# Fitting a nanobody to a helical surface of ComR

The binder covers a largely helical surface of ComR, an HTH-type transcriptional repressor from Pseudovibrio, where nonpolar and aromatic side chains lie among charged ones. All structures and binding outcomes described here are computed rather than measured.

Target sequence: MDSDTINFTETFPQSMQEALKASLKVFWRLGVHRTSIDDVCRQSGVSYHFLNENFESKEHLYRTAVMWYLDQYGRQLLSGFAMHSNPVEAIRIALYECIGLFCENDCPHGSLLSVELMEISDTDGVIVREIAHLKEQVHGRIYQKLENCKKRFTSGFNPNELAEFYTEVMIILIKQACDGVDRTNLYNLADASLERLENQPVIH

Starting nanobody: QVQLVETGGGLVQPGGSLRLSCTASGFDVDTHNMTWYRQAPGKQRELVAVIYGGIDRANYTDSVRGRFTISRDNTKNMVYLQMNSLKPEDTAVYYCNVGASNSWGQGTQVTVSS

Backbone model:
């Protein structure tokens, strides 16, 4: 797999996507280094024949599953930014979507936005580059929402600095959700972070 | 197995109302983000409304805010979209969805025409 931008959702049938998701959940629960393809099959119920026919190795399966995860969950994460023109509410939607993605028991417990939070087997750096790309897209979406409303704020309003801040808030939310922090506390953290934007001085 | 079935669509005059229903099975609607999407002919599917898991809070796209209300009934495991003051531009197939699911049902057609 030599492309950083493959759209797995449009390329793979639903049965393959379900197998990749189930496999990834096992790898991340048990540790990728300690988990064989046989372990994946025993723990998830995915057919050994199916995996053996489609993947050359554990490493091929794992890399494909991670890249599918980044594409699938990245698309969902980014979709919330288009919903609302008010930047406070657009960012709230994105943060709340992030909380939903990582608190729901069907979601694999990995990170979209942080190499340090993701177990990686990535000999050519493709996964690292895709994570960096998604992080830049998140930053860019937040930046654009803030830049589009800059005229409503005083001269101290800094869209780039706020975009960096809210990107880091997302990374923190993912980490805490993966650590099992209660959903209510994550909503409270997201809301508290938005006070920084809500308290920005406005002009007429 | 996660399943979502949309009902309640139909033909309505501008200014009218419809209530869409989403029957969920295989998970609890109160613990998941539940969404309504719509897809108009020749357009991409767009997010319309979301109700968040674990909190009684919702959000809406700009074009429907004030007219549409998403809600849920945890005892029936259902999600609703109350659509008031309907406009021709609301014509679309409406889908409900859960979390990061990429599994879509048939949806329910809403047509707003005089």
């Amino acid at each position: 797999m030599d492309s950083d931008t493959i759209n797995f959702t449009e390329t793979f049938p639903q049965s393959m996507q379900e197998a990749l998701k189930a496999s990834l959940k096992v790898f991340w629960r048990l540790g990728v280094h300690r988990t064989s393809i046989d372990d994946v099959c025993r723990q998830s119920g995915v057919s050994y024949h199916f995996l053996n026919e489609n993947f050359e190795s554990k490493e091929h399966l794992y890399r494909t599953a991670v890249m599918w995860y980044l594409d699938q969950y990245g698309r969902q994460l980014l979709s919330g930014f288009a919903m609302h023109s008010n930047p406070v509410e657009a960012i709230r939607i994105a943060l709340y979507e992030c909380i939903g993605l990582f608190c729901e028991n069907d979601c694999p417990h990995g990170s979209l936005l942080s190499v340090e939070l993701m177990e990686i087997s990535d000999t050519d750096g493709v996964i690292v580059r895709e994570i960096a790309h998604l992080k830049e897209q998140v930053h860019g979406r937040i930046y654009q929402k803030l830049e589009n409303c800059k005229k409503r704020f005083t001269s101290g309003f800094n869209p780039n600095e706020l975009a960096e801040f809210y990107t880091e808030v997302m990374i923190i939310l993912i980490k805490q959700a993966c650590d099992g922090v209660d959903r209510t506390n994550l909503y409270n953290l997201a809301d508290a972070s938005l006070e920084r934007l809500e308290n920005q001085p406005v002009i007429h | 197995q996660v399943q979502l079935v949309e009902t309640g669509g139909g033909l309505v005059q501008p200014g009218g109302s419809l209530r869409l229903s989403c029957t969920a099975s295989g998970f609890d609607v109160d613990t998941h983000n539940m969404t309504w999407y719509r897809q108009a002919p020749g357009k991409q599917r767009e997010l319309v409304a979301v109700i968040y898991g674990g909190i009684d809070r919702a959000n809406y796209t700009d074009s429907v805010r004030g007219r549409f209300t998403i809600s849920r009934d945890n005892t029936k495991n259902m999600v609703y979209l109350q659509m008031n003051s309907l406009k021709p531009e609301d014509t679309a197939v409406y889908y409900c969805n859960v979390g990061a699911s990429n599994s879509w049902g048939q949806g329910t057609q809403v047509t707003v025409s005089s």

Residues are numbered sequentially along each chain, without an antibody numbering scheme. At the start, the binder's CDR1 meets target E104 and R183, CDR2 lies against target I93, Y96 and Y187, and CDR3 reaches target Q76. Framework residues cover target M83 to S85. Every substitution is in the binder, and each variant is compared with the parent sequence, the best design up to that point.

## 1. G99R

One would expect the G99R variant to bind more tightly than the parent sequence. Glycine at this CDR3 position offers only a backbone hydrogen bond to target Q76. Arginine keeps it, adds hydrogen bonds to target S79 and the Q76 backbone, and forms a salt bridge with target E97. Pairing a long, positive side chain with that carboxylate probably drives the gain. G99R is carried forward.

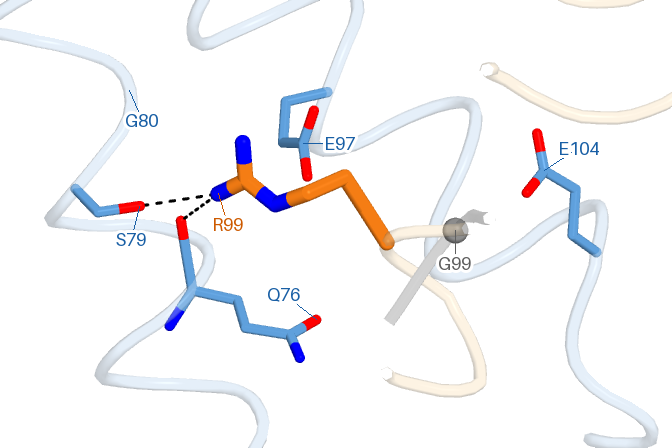
G99R near target Q76, S79 and E97, with the old side chain gray, the new one orange and target residues blue. Throughout, dashed lines are the polar contacts of just the one model drawn; the discussion ignores those that don't recur across predictions.

## 2. A100G

For the binder carrying A100G, association is predicted to be strongly disfavored. In CDR3, alanine packs against target E104 and hydrogen-bonds through its backbone to target Y73. Glycine only grazes target Q72, Q76 and L101. Removing the methyl group likely both costs packing and loosens the loop. Alanine stays.

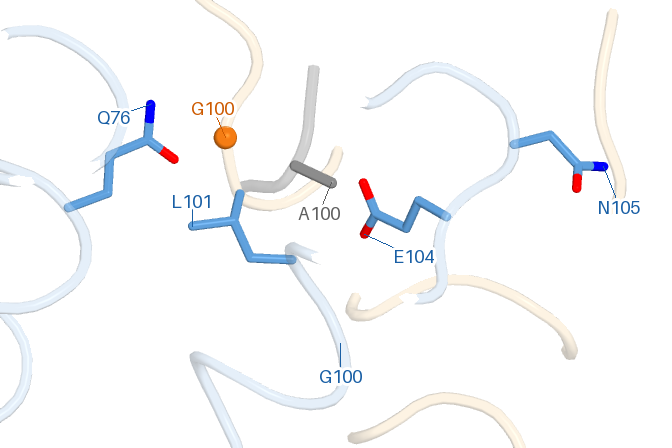
A100G near target Q76, L101 and E104.

## 3. I55A

The predicted effect of I55A is weaker binding. Both residues at this CDR2 position rest against target Y187, but alanine presumably covers less of the aromatic ring than the branched isoleucine does. The parent sequence is kept.

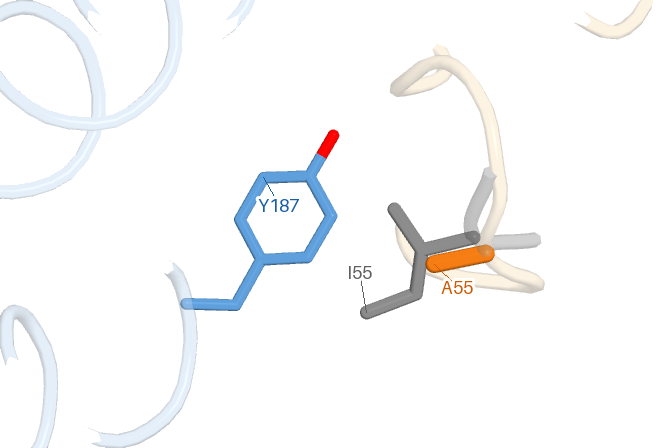
I55A beside target Y187.

## 4. G53E, G54L and R57H

Together, G53E, G54L and R57H greatly reduce predicted affinity. In the parent's CDR2, the G53 backbone hydrogen-bonds to target R183 and Y187, while G54 skims Y187. Binder R57 packs against and hydrogen-bonds to target Y96 and forms a salt bridge with target D191. The variant cannot be placed reliably, so its contacts are unknown. Crowding at the glycines or loss of the salt bridge could be responsible, and none of the three is kept.

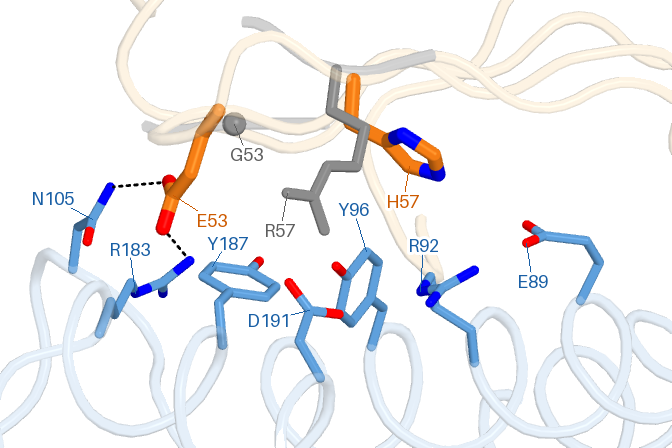
R57H and G53E near target Y96, R183, Y187 and D191.

## 5. H32R, Y52W and N59S

The variant with H32R, Y52W and N59S is expected to bind more tightly than the parent sequence. In CDR1, arginine packs against target E104 as histidine did. In CDR2, tyrosine 52 packs only on target Y96, whereas the larger tryptophan spans target I93, Y96 and E97. Serine 59 keeps the contact with target I93 but gives up a hydrogen bond to target E89. Broader packing is a plausible benefit, although this variant cannot apportion the credit. All three are carried forward.

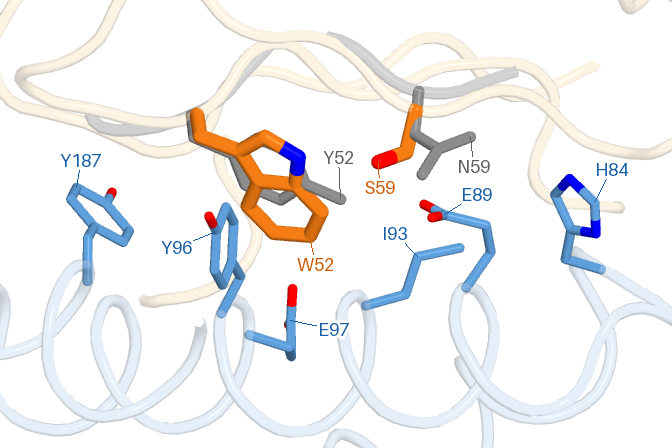
Y52W and N59S near target E89, I93, Y96 and E97.

## 6. N33H

With N33H, modelled association is disfavored relative to the parent sequence. This CDR1 asparagine links two target residues, hydrogen-bonding to R183 and, through its backbone, to E104. Histidine instead bonds to the backbone of target Y96 and G100 and packs on G100. Binder R99 also loses its bond to target S79. The new contacts apparently do not repay those lost, and asparagine stays.

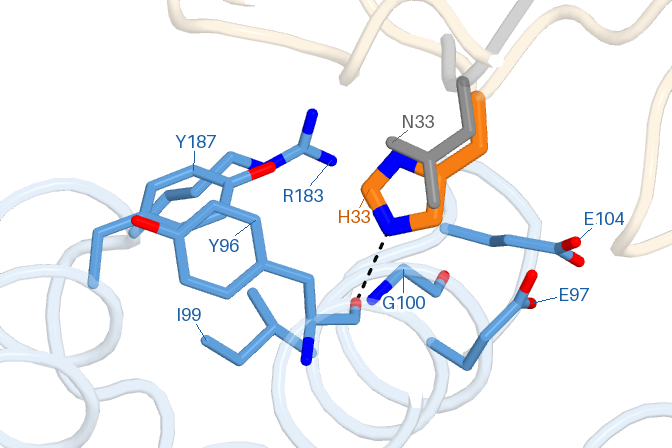
N33H near target Y96, G100, E104 and R183.

## 7. V50A, S59R and R99G

The expected effect of combining V50A, S59R and R99G is much weaker binding. In the parent, V50 packs on target M83, S59 packs on target I93, and R99 engages target Q76, S79 and E97. No dependable model of the complex emerges. Undoing G99R probably contributes, but the shorter residue at 50 and the longer one at 59 may also matter. The parent sequence stands.

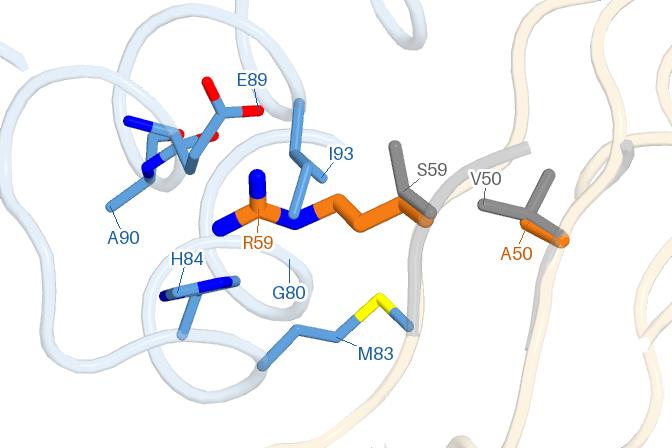
S59R and V50A near target M83 and I93, with the variant laid onto the earlier design's pose.

## 8. T31D, N33H and I55T

The T31D, N33H and I55T substitutions together reduce predicted affinity. In CDR1, aspartate 31 preserves the backbone bond to target R183. Histidine 33 again trades its bond to R183 for contacts with target Y96 and G100, this time retaining E104. Threonine 55 still touches target Y187, with a smaller, more polar side chain. N33H is unfavorable alone and could account for the result, leaving the other two uncertain. None is retained.

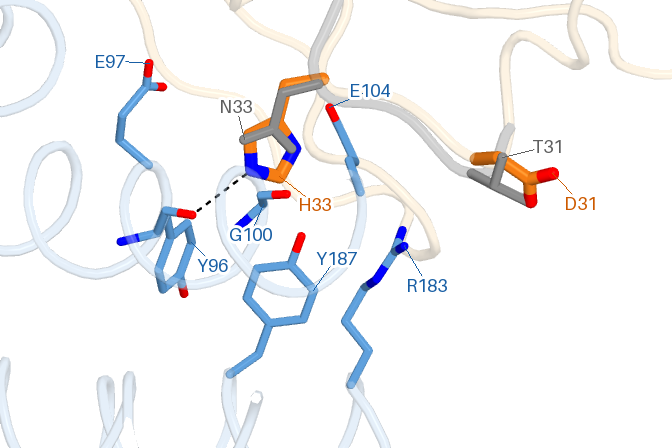
N33H and T31D near target G100, E104 and R183.

## 9. W52Y

One would expect the W52Y variant to bind more weakly than the parent sequence. Tyrosine reaches target Y96 and E97 but loses I93. Binder N33 also loses both its hydrogen bonds, although binder R32 gains a salt bridge with target E104. This reversion isolates one substitution from variant 5 and suggests that tryptophan's broader ring suits the site. Tryptophan stays.

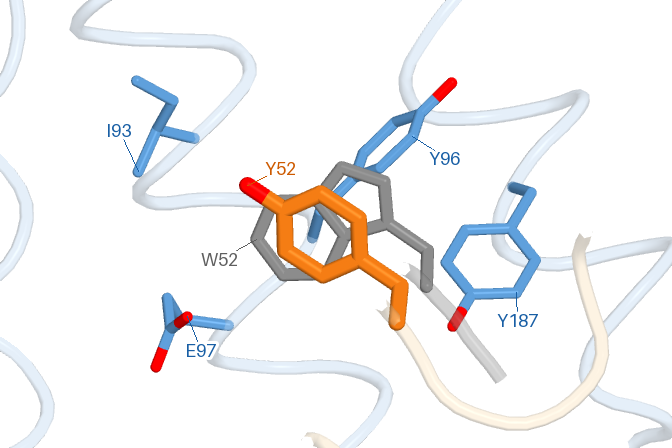
W52Y against target I93, Y96 and E97.

## 10. A100H

For the binder carrying A100H, association is predicted to be favored over the parent sequence. Alanine here packs on target L101 and E104, with backbone bonds to target Y73 and N105. Histidine keeps only L101 among these, but adds packing on target Q76 and a hydrogen bond to target E97. Given the result with glycine, the site seems to reward a side chain that fills space and offers a polar partner. A100H is carried forward.

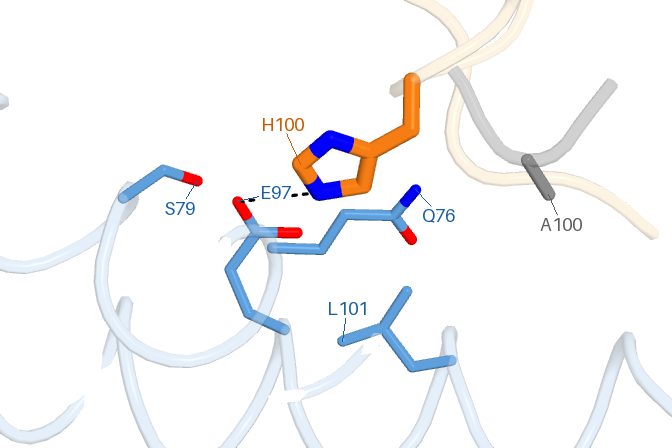
A100H near target Q76, E97 and L101, with the old binder laid onto the new pose.

## 11. N33R

The predicted effect of N33R is much weaker binding. Arginine keeps the backbone bond to target E104 and forms a salt bridge with target E97, but loses the bond to target R183. Binder R99 shifts toward E104, losing its bond to target S79 and its packing on E97. A new salt bridge can therefore be a poor bargain: like histidine, this larger residue appears to disturb an existing network. Asparagine stays.

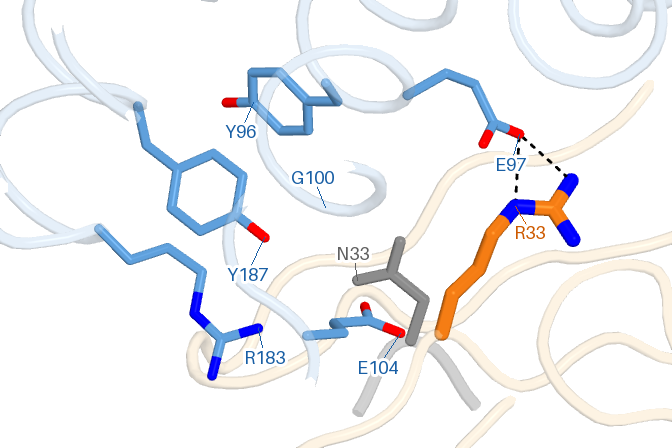
N33R near target E97, E104 and R183.

## 12. W52I, G53Y and I55S

Combined, W52I, G53Y and I55S sharply reduce predicted affinity. They replace the broad ring at 52, add bulk where the binder backbone meets target R183 and Y187, and shrink the residue packing on Y187. The modelled complex is too uncertain to reveal new contacts or single out a cause. The parent sequence is kept.

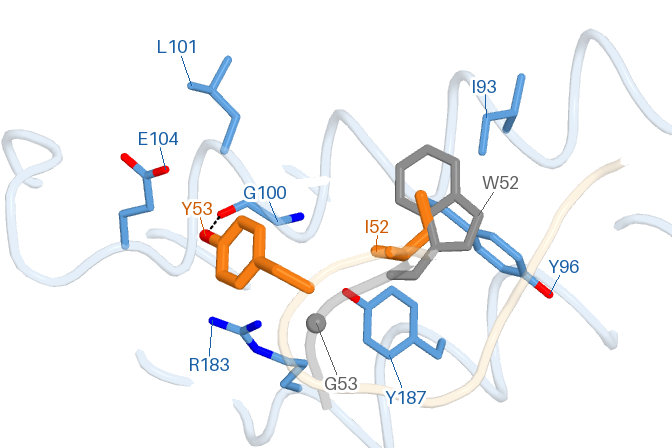
W52I and G53Y near target I93, Y96, R183 and Y187.

## 13. W52Q, G53F and S59D

The variant with W52Q, G53F and S59D is expected to bind far more weakly. Glutamine 52 packs only on target Y96. Phenylalanine 53 packs on target R183 but lacks both of glycine's backbone bonds. Aspartate 59 gains a hydrogen bond to target H84 while sitting near the like-charged target E89. Several CDR1 contacts also disappear. Lost packing, crowding and repulsion may all contribute, and none of these substitutions is kept.

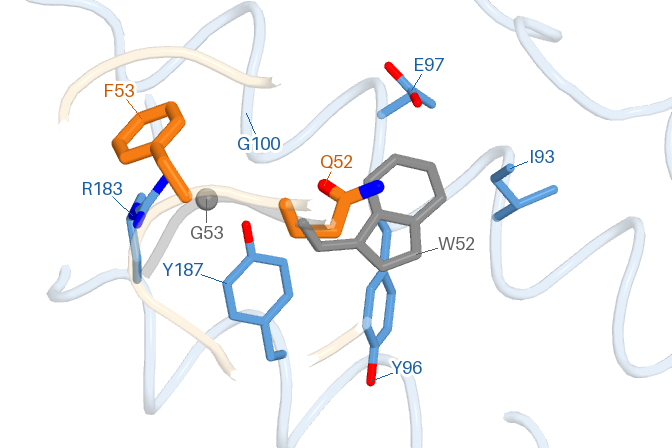
W52Q and G53F near target I93, Y96, R183 and Y187.

## 14. R32S

With R32S, modelled association is strongly disfavored. Arginine packs along target E104, which serine scarcely reaches. Binder N33 also loses its bond to target R183, and binder H100 loses its packing on target Q76 and L101. The long side chain may thus help seat both CDR1 and CDR3. Arginine stays.

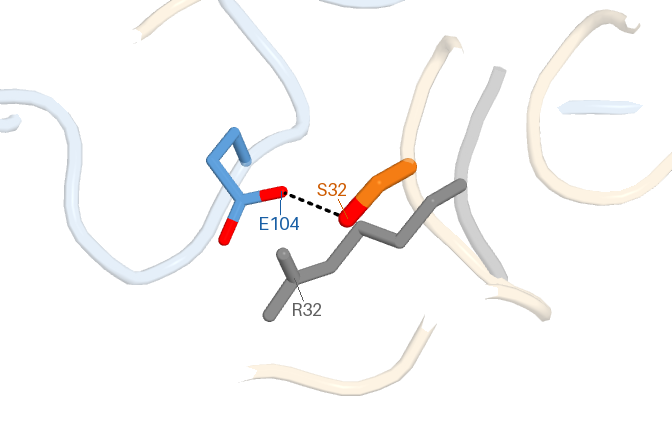
R32S beside target E104.

## 15. R32P

The expected effect of R32P is weaker binding. Proline also makes little contact with target E104. Binder N33 loses its backbone bond to that residue, and binder H100 leaves target L101. Short reach is again a plausible cause, though the contacts do not clearly explain why proline costs less than serine. The parent sequence is kept.

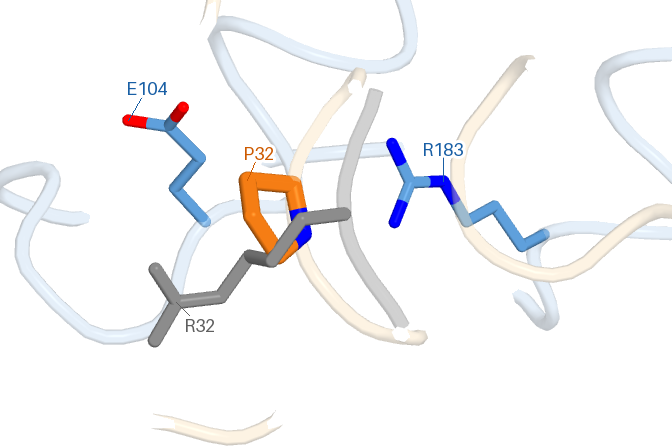
R32P near target E104 and R183.

## What the target asks of a binder

The best design is variant 10, which carries H32R, Y52W, N59S, G99R and A100H. It has a confidently modelled interface and is predicted to bind far better than the starting nanobody.

Final sequence: QVQLVETGGGLVQPGGSLRLSCTASGFDVDTRNMTWYRQAPGKQRELVAVIWGGIDRASYTDSVRGRFTISRDNTKNMVYLQMNSLKPEDTAVYYCNVRHSNSWGQGTQVTVSS

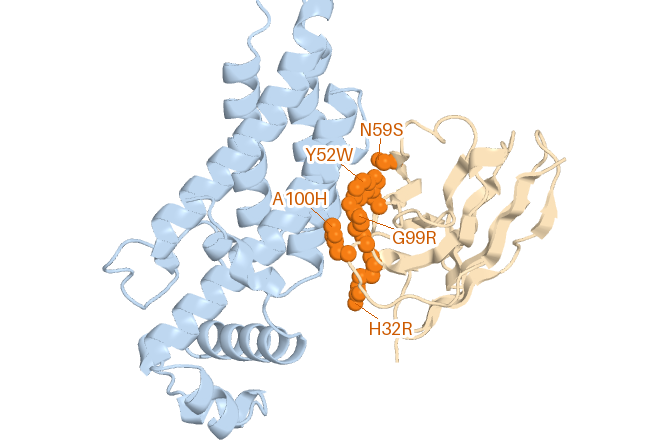
The final complex, with the target pale blue, the binder pale orange and side chains that differ from the start as orange spheres.

The predictions favor a binder that surrounds target E97, with arginine at 99 for a salt bridge, histidine at 100 for hydrogen bonding and packing, and tryptophan at 52 extending across target I93 and Y96. They also favor a long side chain at 32 against target E104, a compact asparagine at 33 linking target E104 and R183, and a sizeable nonpolar residue at 55 on target Y187.

Binder G53, R57 and V50 hold contacts with target R183 and Y187, Y96 and D191, and M83, respectively. They are changed only in combinations, so their individual importance remains uncertain. The predictions argue against shrinking positions 32, 52, 55 or 100 and against enlarging 33. More tentatively, they disfavor bulk at 53, since every variant that replaces this glycine fares far worse.